Engineer: How does a nanobody grip a largely helical surface where hydrophobic side chains lie beside charged ones? Covering the first is favorable, while taking water away from the second has a cost. The target is a putative stabilisation protein from the Rhizobium/Agrobacterium group.

Its sequence is: MKLRYTTRALREIDEAISYIGNHSPQGADNVAVRIREALTFLREQPFAGSVTSRKNTRRFFLKPYPYTVYYRVGAGEIIIQRFRHTSRKS

The starting nanobody is: EVQLVESGGRLVRTGGSLRLSCAASGSTSSVLSYGWFRQAPGKEREVVALILLRLLITWHADFVKGRFTISRDNAKNTVYLQMNSLKPEDTAVYYCAARTYSRSPDYWGQGTQVTVSS

Co-folded model of the target and the binder:
Amino acid sequence: MKLRYTTRALREIDEAISYIGNHSPQGADNVAVRIREALTFLREQPFAGSVTSRKNTRRFFLKPYPYTVYYRVGAGEIIIQRFRHTSRKS
Amino acid sequence: EVQLVESGGRLVRTGGSLRLSCAASGSTSSVLSYGWFRQAPGKEREVVALILLRLLITWHADFVKGRFTISRDNAKNTVYLQMNSLKPEDTAVYYCAARTYSRSPDYWGQGTQVTVSS
Repeated sequence: MKLRYTTRALREIDEAISYIGNHSPQGADNVAVRIREALTFLREQPFAGSVTSRKNTRRFFLKPYPYTVYYRVGAGEIIIQRFRHTSRKS
Repeated sequence: EVQLVESGGRLVRTGGSLRLSCAASGSTSSVLSYGWFRQAPGKEREVVALILLRLLITWHADFVKGRFTISRDNAKNTVYLQMNSLKPEDTAVYYCAARTYSRSPDYWGQGTQVTVSS
């Protein structure tokens, strides 16, 4: 599957890395690696994320970090739409 | 502090190719992403391409997809925009930008003029 990104998702990912990096430079590197692994995994397993109330929109929890990847599965592609801090309630 | 200097803009014929360069200096280790933006007369500045350094992701706007490619030479701290199959509508001032800690790019180059003639 081909990965595509919204500009908003790219900015949100960089903001999360920057936020963590201001508190822990090594943490920024570690979360960046985890994000790359998650994106690779979703390209291989596009339906691994949980369904949401929106048609064809899924969410993938970035354990152990408190972030969630929101994405759509389209024809031959995955579109990463948002990268947001995970809500405490489930 | 990051300083960005663009070069390579010039007059080129429709269908031609051009490579823009952006030399980055200063505190470049703090940069999360670089981008190319453009502004044509009477239009708002628009994002052309992005490169996210920690994620190793490149992104291109749909209007340039398949024609333009952003890349980076890590050893030279230089970001490139390879522009192929140029069209008159690509005529604009092209800006290099860097983002460190904000939701928008923090640092900008002076711009380089690209003009595509018929």

Analyst: All structures and outcomes here are computed rather than measured, with each effect taken from a comparison of scores for predicted interfaces. Each design is judged against the baseline, the best design so far. Numbering runs sequentially along each chain and follows no antibody scheme.

Engineer: What does L52I do in the binder's CDR2?

Analyst: It scores below the start, so leucine stays. L52 rests against target L10 and D14, which isoleucine only grazes. The two side chains are isomers, so branching nearer the backbone probably spoils the fit. Binder R54 gains contact with target A32, apparently without making up the loss.

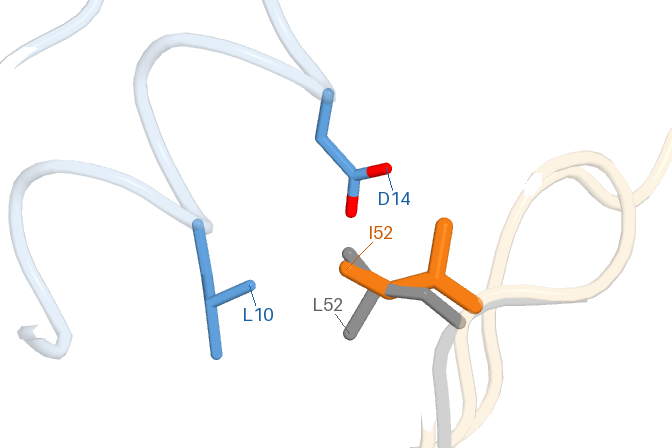
L52I beside target L10 and D14, with the old side chain gray, the new one orange and target residues blue. Here and below, any dashes link polar atoms that lie close in one sampled model; a bond that most other predictions lack is treated as absent in the text.

Engineer: And S33G, in CDR1?

Analyst: Predicted binding is far weaker, and the mutation is dropped. Binder S33 forms a hydrogen bond with target D14, whereas the glycine design cannot be placed reliably on the target. Losing the hydroxyl and loosening the backbone could both contribute.

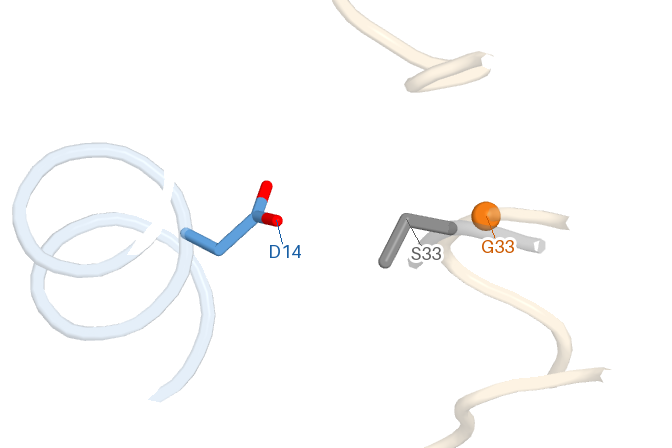
S33G with target D14.

Engineer: How does R99V in CDR3 fare?

Analyst: It is predicted to stabilize the complex and becomes the baseline. R99 lies against target D14 and forms a salt bridge with it, while valine hardly reaches that residue. Elsewhere, binder R54 gains contact with target A32, and the backbone of binder T100 gains a hydrogen bond to target S18. The smaller side chain may let the loops settle in a way that outweighs the lost ion pair.

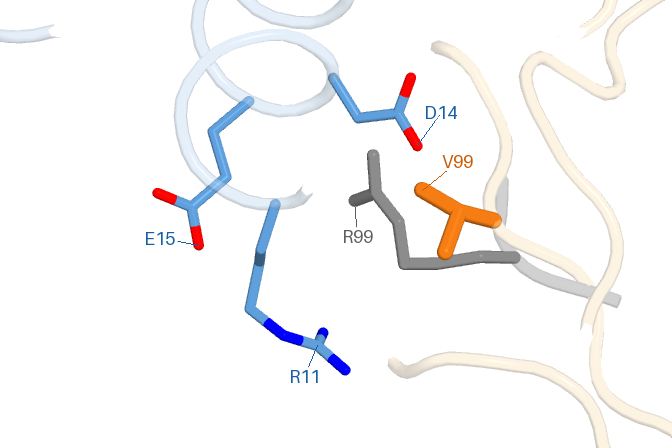
R99V with target R11, D14 and E15.

Engineer: With V99 in place, what about S33M?

Analyst: That design is far inferior by the score, so serine remains. No dependable binding arrangement emerges. Methionine is longer and has no hydroxyl to offer target D14, so it may crowd the site as well as giving up the hydrogen bond.

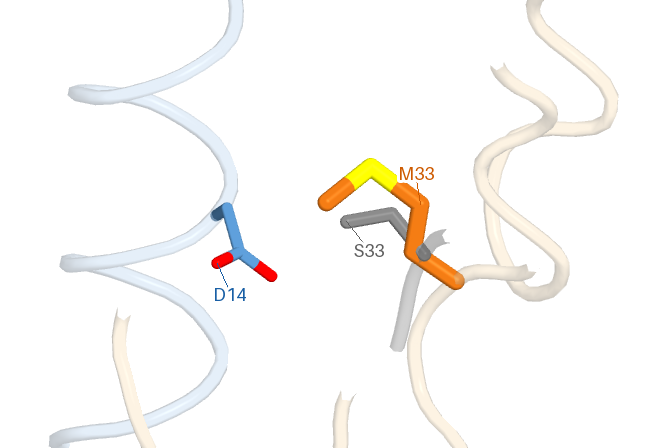
S33M with target D14.

Engineer: What happens with D106Y, toward the end of CDR3?

Analyst: It scores about level with the baseline and is not kept. Binder D106 has no consistent partner on the target, and tyrosine only brushes target R11. The backbone hydrogen bond from binder T100 to target S18 disappears. The ring seems too peripheral to bury much useful surface.

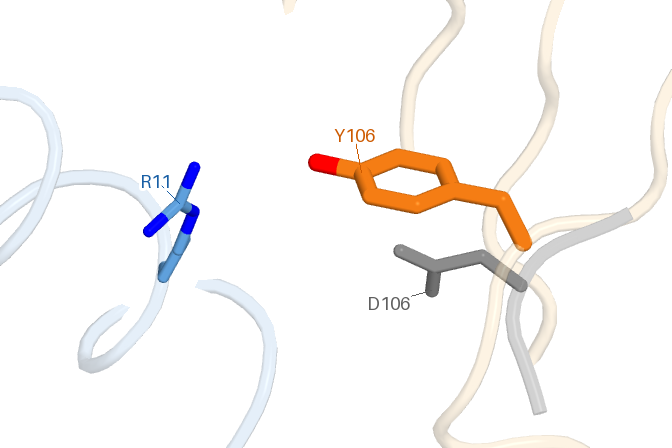
D106Y with target R11.

Engineer: And R103S in the same loop?

Analyst: Predicted binding is essentially unchanged, and arginine stays. R103 makes only glancing contact with target E15 and N22, and serine has no lasting contact. An arginine near a glutamate can look important, but this one appears to contribute little.

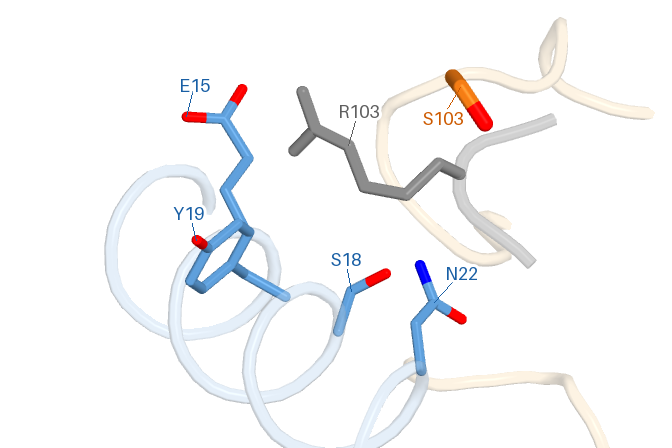
R103S with target E15, S18, Y19 and N22.

Engineer: What is the effect of L55S in CDR2?

Analyst: It is predicted to destabilize the complex greatly and is discarded. Binder L55 nestles among target I13, A32 and I35, while the serine design has no trustworthy placement. A short polar side chain would probably leave that hydrophobic patch poorly covered.

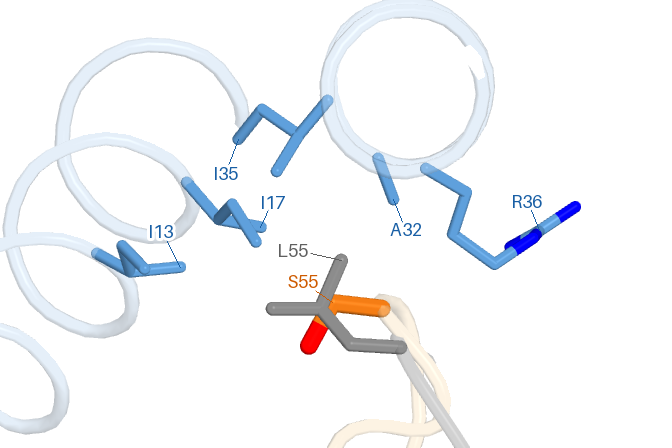
L55S with target I13, I17, A32, I35 and R36.

Engineer: D106E keeps the charge and adds a methylene. How does it compare?

Analyst: It scores below the baseline, which keeps aspartate. Neither side chain holds a steady contact with the target. Binder T100 loses its backbone hydrogen bond to target S18, and binder K65 no longer sits near the like charge of target K2. D106Y loses that same hydrogen bond without penalty, so the contacts do not explain this result.

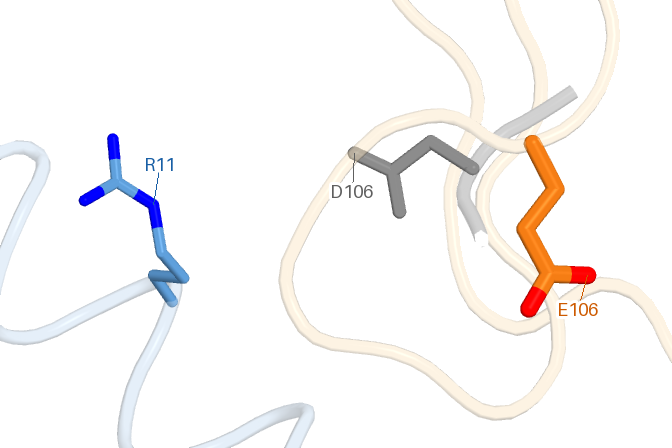
D106E with target R11.

Engineer: What about S33T in CDR1?

Analyst: The score is about the same, and serine is carried forward. Threonine preserves the hydrogen bond to target D14, although the one between the binder T100 backbone and target S18 goes. The position seems to tolerate an extra methyl group on a short side chain that still has its hydroxyl.

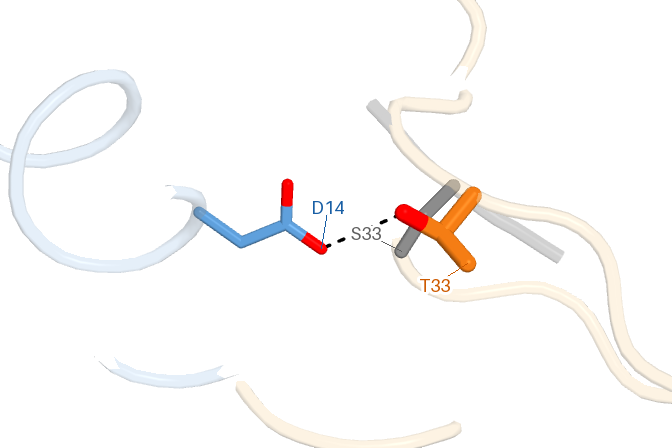
S33T with target D14.

Engineer: And next door, L32G?

Analyst: Predicted binding is weaker, so the baseline stands. Binder L32 covers target D14, I17 and S18, whereas glycine keeps only a faint contact with D14. Binder Y101 gains packing against S18, and binder K65 is no longer close to target K2, but these changes apparently do not replace the missing side chain.

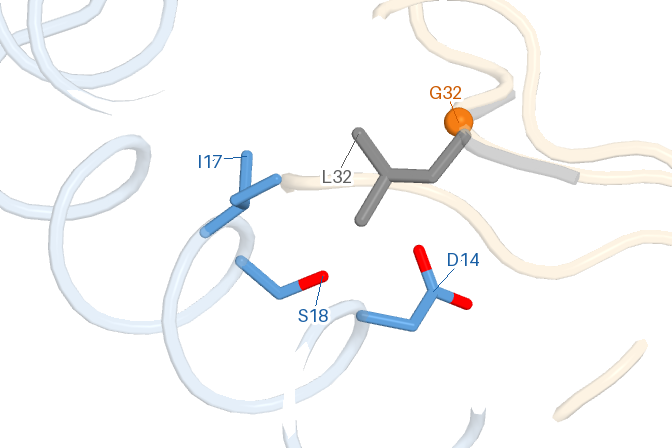
L32G with target D14, I17 and S18.

Engineer: How does S33H do?

Analyst: It scores far below the baseline and is set aside. Histidine forms a hydrogen bond with target D14 just as serine does, so the contacts alone do not account for the drop. One plausible reading is that the ring is too bulky here, even when it finds a partner.

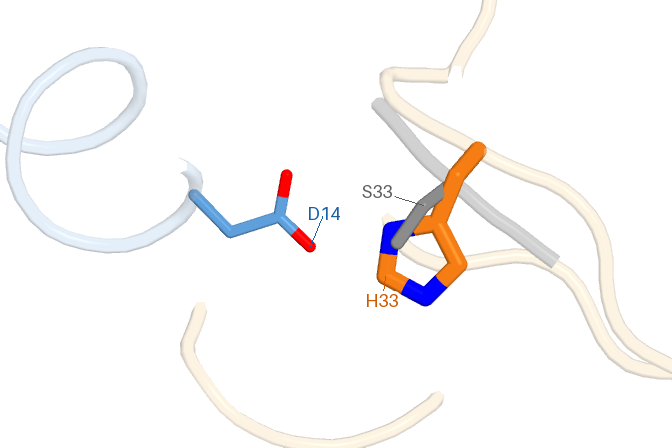
S33H with target D14.

Engineer: What does Y101D do in CDR3?

Analyst: A large destabilization of the complex is predicted, and the mutation is not kept. Binder Y101 makes backbone hydrogen bonds with target S18 and N22 and leans on target A28. Aspartate merely skims S18. Binder R54 also loses target A32, and binder T100 loses its hydrogen bond to S18. Trading the ring for a small charged group may unsettle the surrounding interface.

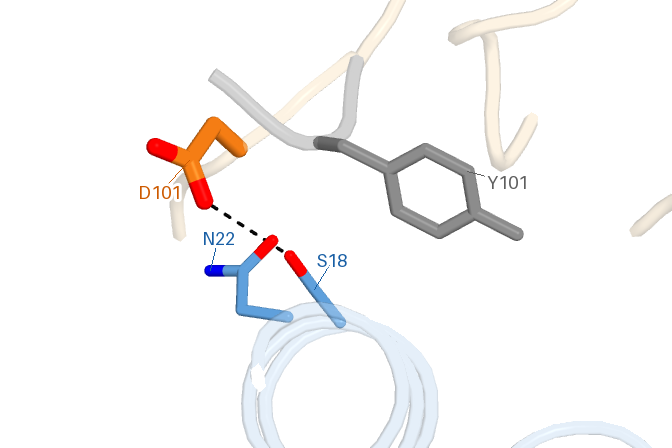
Y101D with target S18 and N22, the old binder laid onto the new pose.

Engineer: Back in CDR1, what about L32V?

Analyst: This design is superior by the score and becomes the baseline, carrying L32V/R99V. Valine touches the same target residues as leucine: D14, I17 and S18. Binder Y101 gains packing against target N22 and P25, and binder K65 is no longer near target K2. The shorter side chain may preserve local coverage while letting CDR3 sit more snugly.

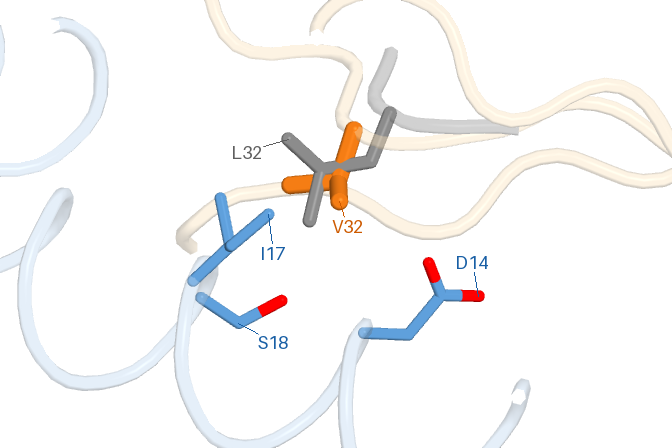
L32V with target D14, I17 and S18.

Engineer: On that baseline, how does S33R compare?

Analyst: Predicted binding is much weaker, and serine stays. Arginine replaces the serine hydrogen bond with a salt bridge and packing against target D14. However, binder V32 loses contact with D14, and binder L50 and L52 both lose target L10. The long side chain probably pushes its neighbors off the surface, at a cost that complementary charge cannot repay.

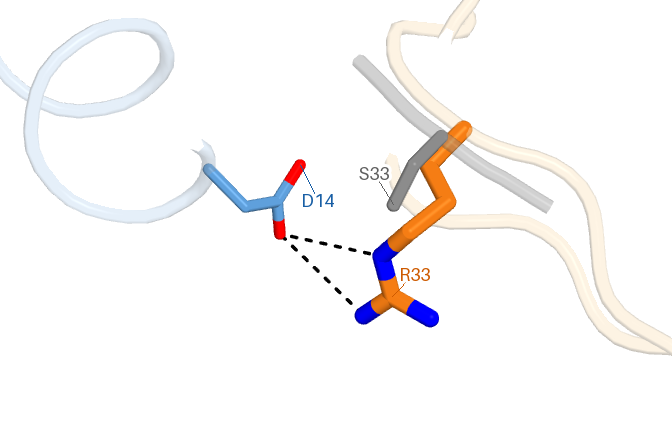
S33R with target D14.

Engineer: And the opposite charge, S33D?

Analyst: It also scores far below the baseline and is dropped. Where serine offers target D14 a hydrogen bond, aspartate brings a second negative charge. Binder V32 loses target D14, I17 and S18, although binder R54 gains I17. Repulsion between the carboxylates is a likely cause.

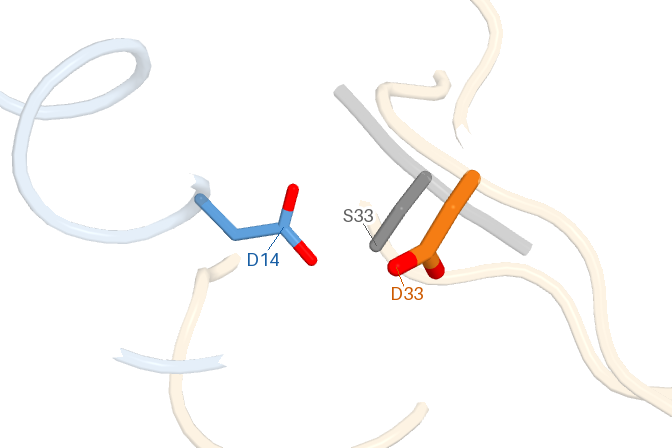
S33D with target D14.

Engineer: What comes of I57V in CDR2?

Analyst: The design is far inferior by the score, so isoleucine is retained. Both side chains contact target Y5. Elsewhere, binder L55 loses target A32 while binder R54 gains target I17. Removing one carbon may shift how CDR2 sits, but these modest changes do not readily explain so large an effect.

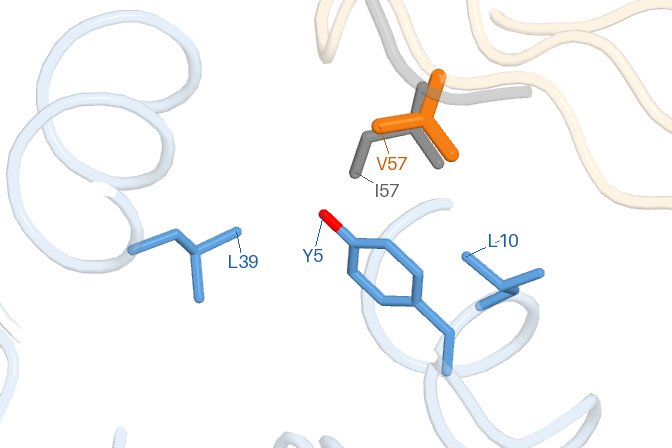
I57V with target Y5, L10 and L39.

Engineer: And R54D in that loop?

Analyst: It is predicted to destabilize the complex severely, and arginine remains. Binder R54 lies across target A28 and A32 and forms a salt bridge with target D29. With aspartate, the binder's placement is too uncertain to read contacts from. Reversing the charge would presumably repel D29, while the shorter side chain would cover less of the alanines.

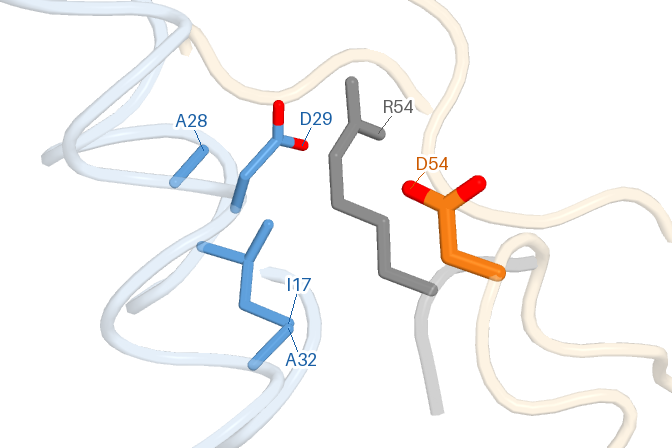
R54D with target I17, A28, D29 and A32, the variant laid onto the earlier design's pose.

Engineer: How about L55F?

Analyst: It falls far below the baseline in score and is discarded. Here binder L55 fits among target I13, I17, A32 and I35, while phenylalanine yields no reliable arrangement. Since both serine and phenylalanine fare badly, the patch seems to need a particular size and shape as well as hydrophobicity.

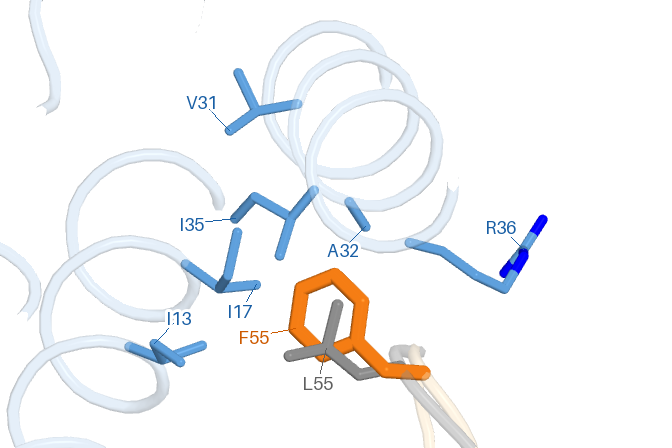
L55F with target I13, I17, V31, A32, I35 and R36.

Engineer: What does Y101F do in CDR3?

Analyst: Predicted binding is stronger, and the mutation joins the baseline. Phenylalanine lies against target G21, N22, P25 and A28, just as tyrosine does, so the contacts do not reveal the reason. The ring may supply the useful packing, with removal of the hydroxyl sparing the cost of partly burying a polar group.

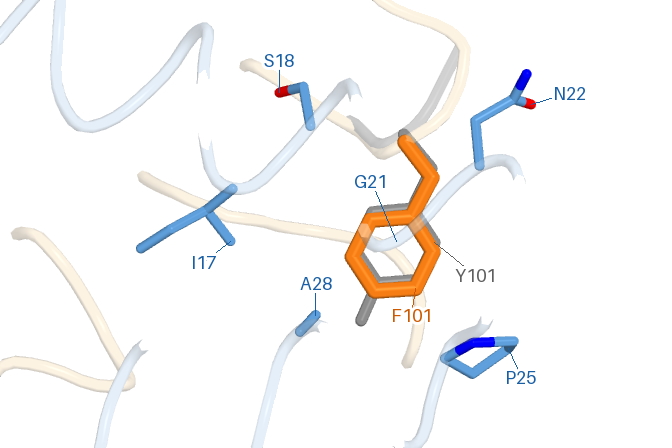
Y101F with target I17, S18, G21, N22, P25 and A28.

Engineer: Which design is best overall?

Analyst: The one carrying L32V/R99V/Y101F, which scores far above the start and has a confidently predicted interface.

Its sequence is: EVQLVESGGRLVRTGGSLRLSCAASGSTSSVVSYGWFRQAPGKEREVVALILLRLLITWHADFVKGRFTISRDNAKNTVYLQMNSLKPEDTAVYYCAAVTFSRSPDYWGQGTQVTVSS

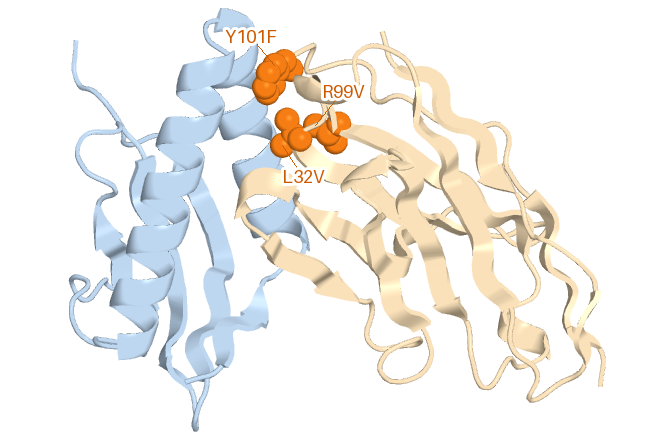
The whole final complex, with the target pale blue, the binder pale orange and the side chains of L32V/R99V/Y101F as orange spheres.

Engineer: So what does this target want from a binder?

Analyst: Around target D14, the predictions favor compact side chains. Binder position 33 does best with the small hydroxyl of serine or threonine. Valine is preferred to leucine or glycine at 32, and to arginine at 99.

In CDR2, they favor closely fitted aliphatic residues: L52 against target L10 and D14, L55 among target I13, I17, A32 and I35, and I57 against target Y5. Binder R54 supplies a positive partner for target D29. Binder W59 forms a hydrogen bond with the backbone of target Y5 and covers target T7 and L10, though no mutation tests its importance. In CDR3, position 101 favors an aromatic ring, preferably phenylalanine, over target G21, N22, P25 and A28. The mutations at binder 103 and 106 bring no gain.

The predictions argue against glycine, bulk or charge at binder 33, aspartate at 54 or 101, and reshaping the side chains at 52, 55 and 57. They also caution against pursuing a salt bridge to target D14 with arginine at 33 or 99, where smaller neutral residues score better.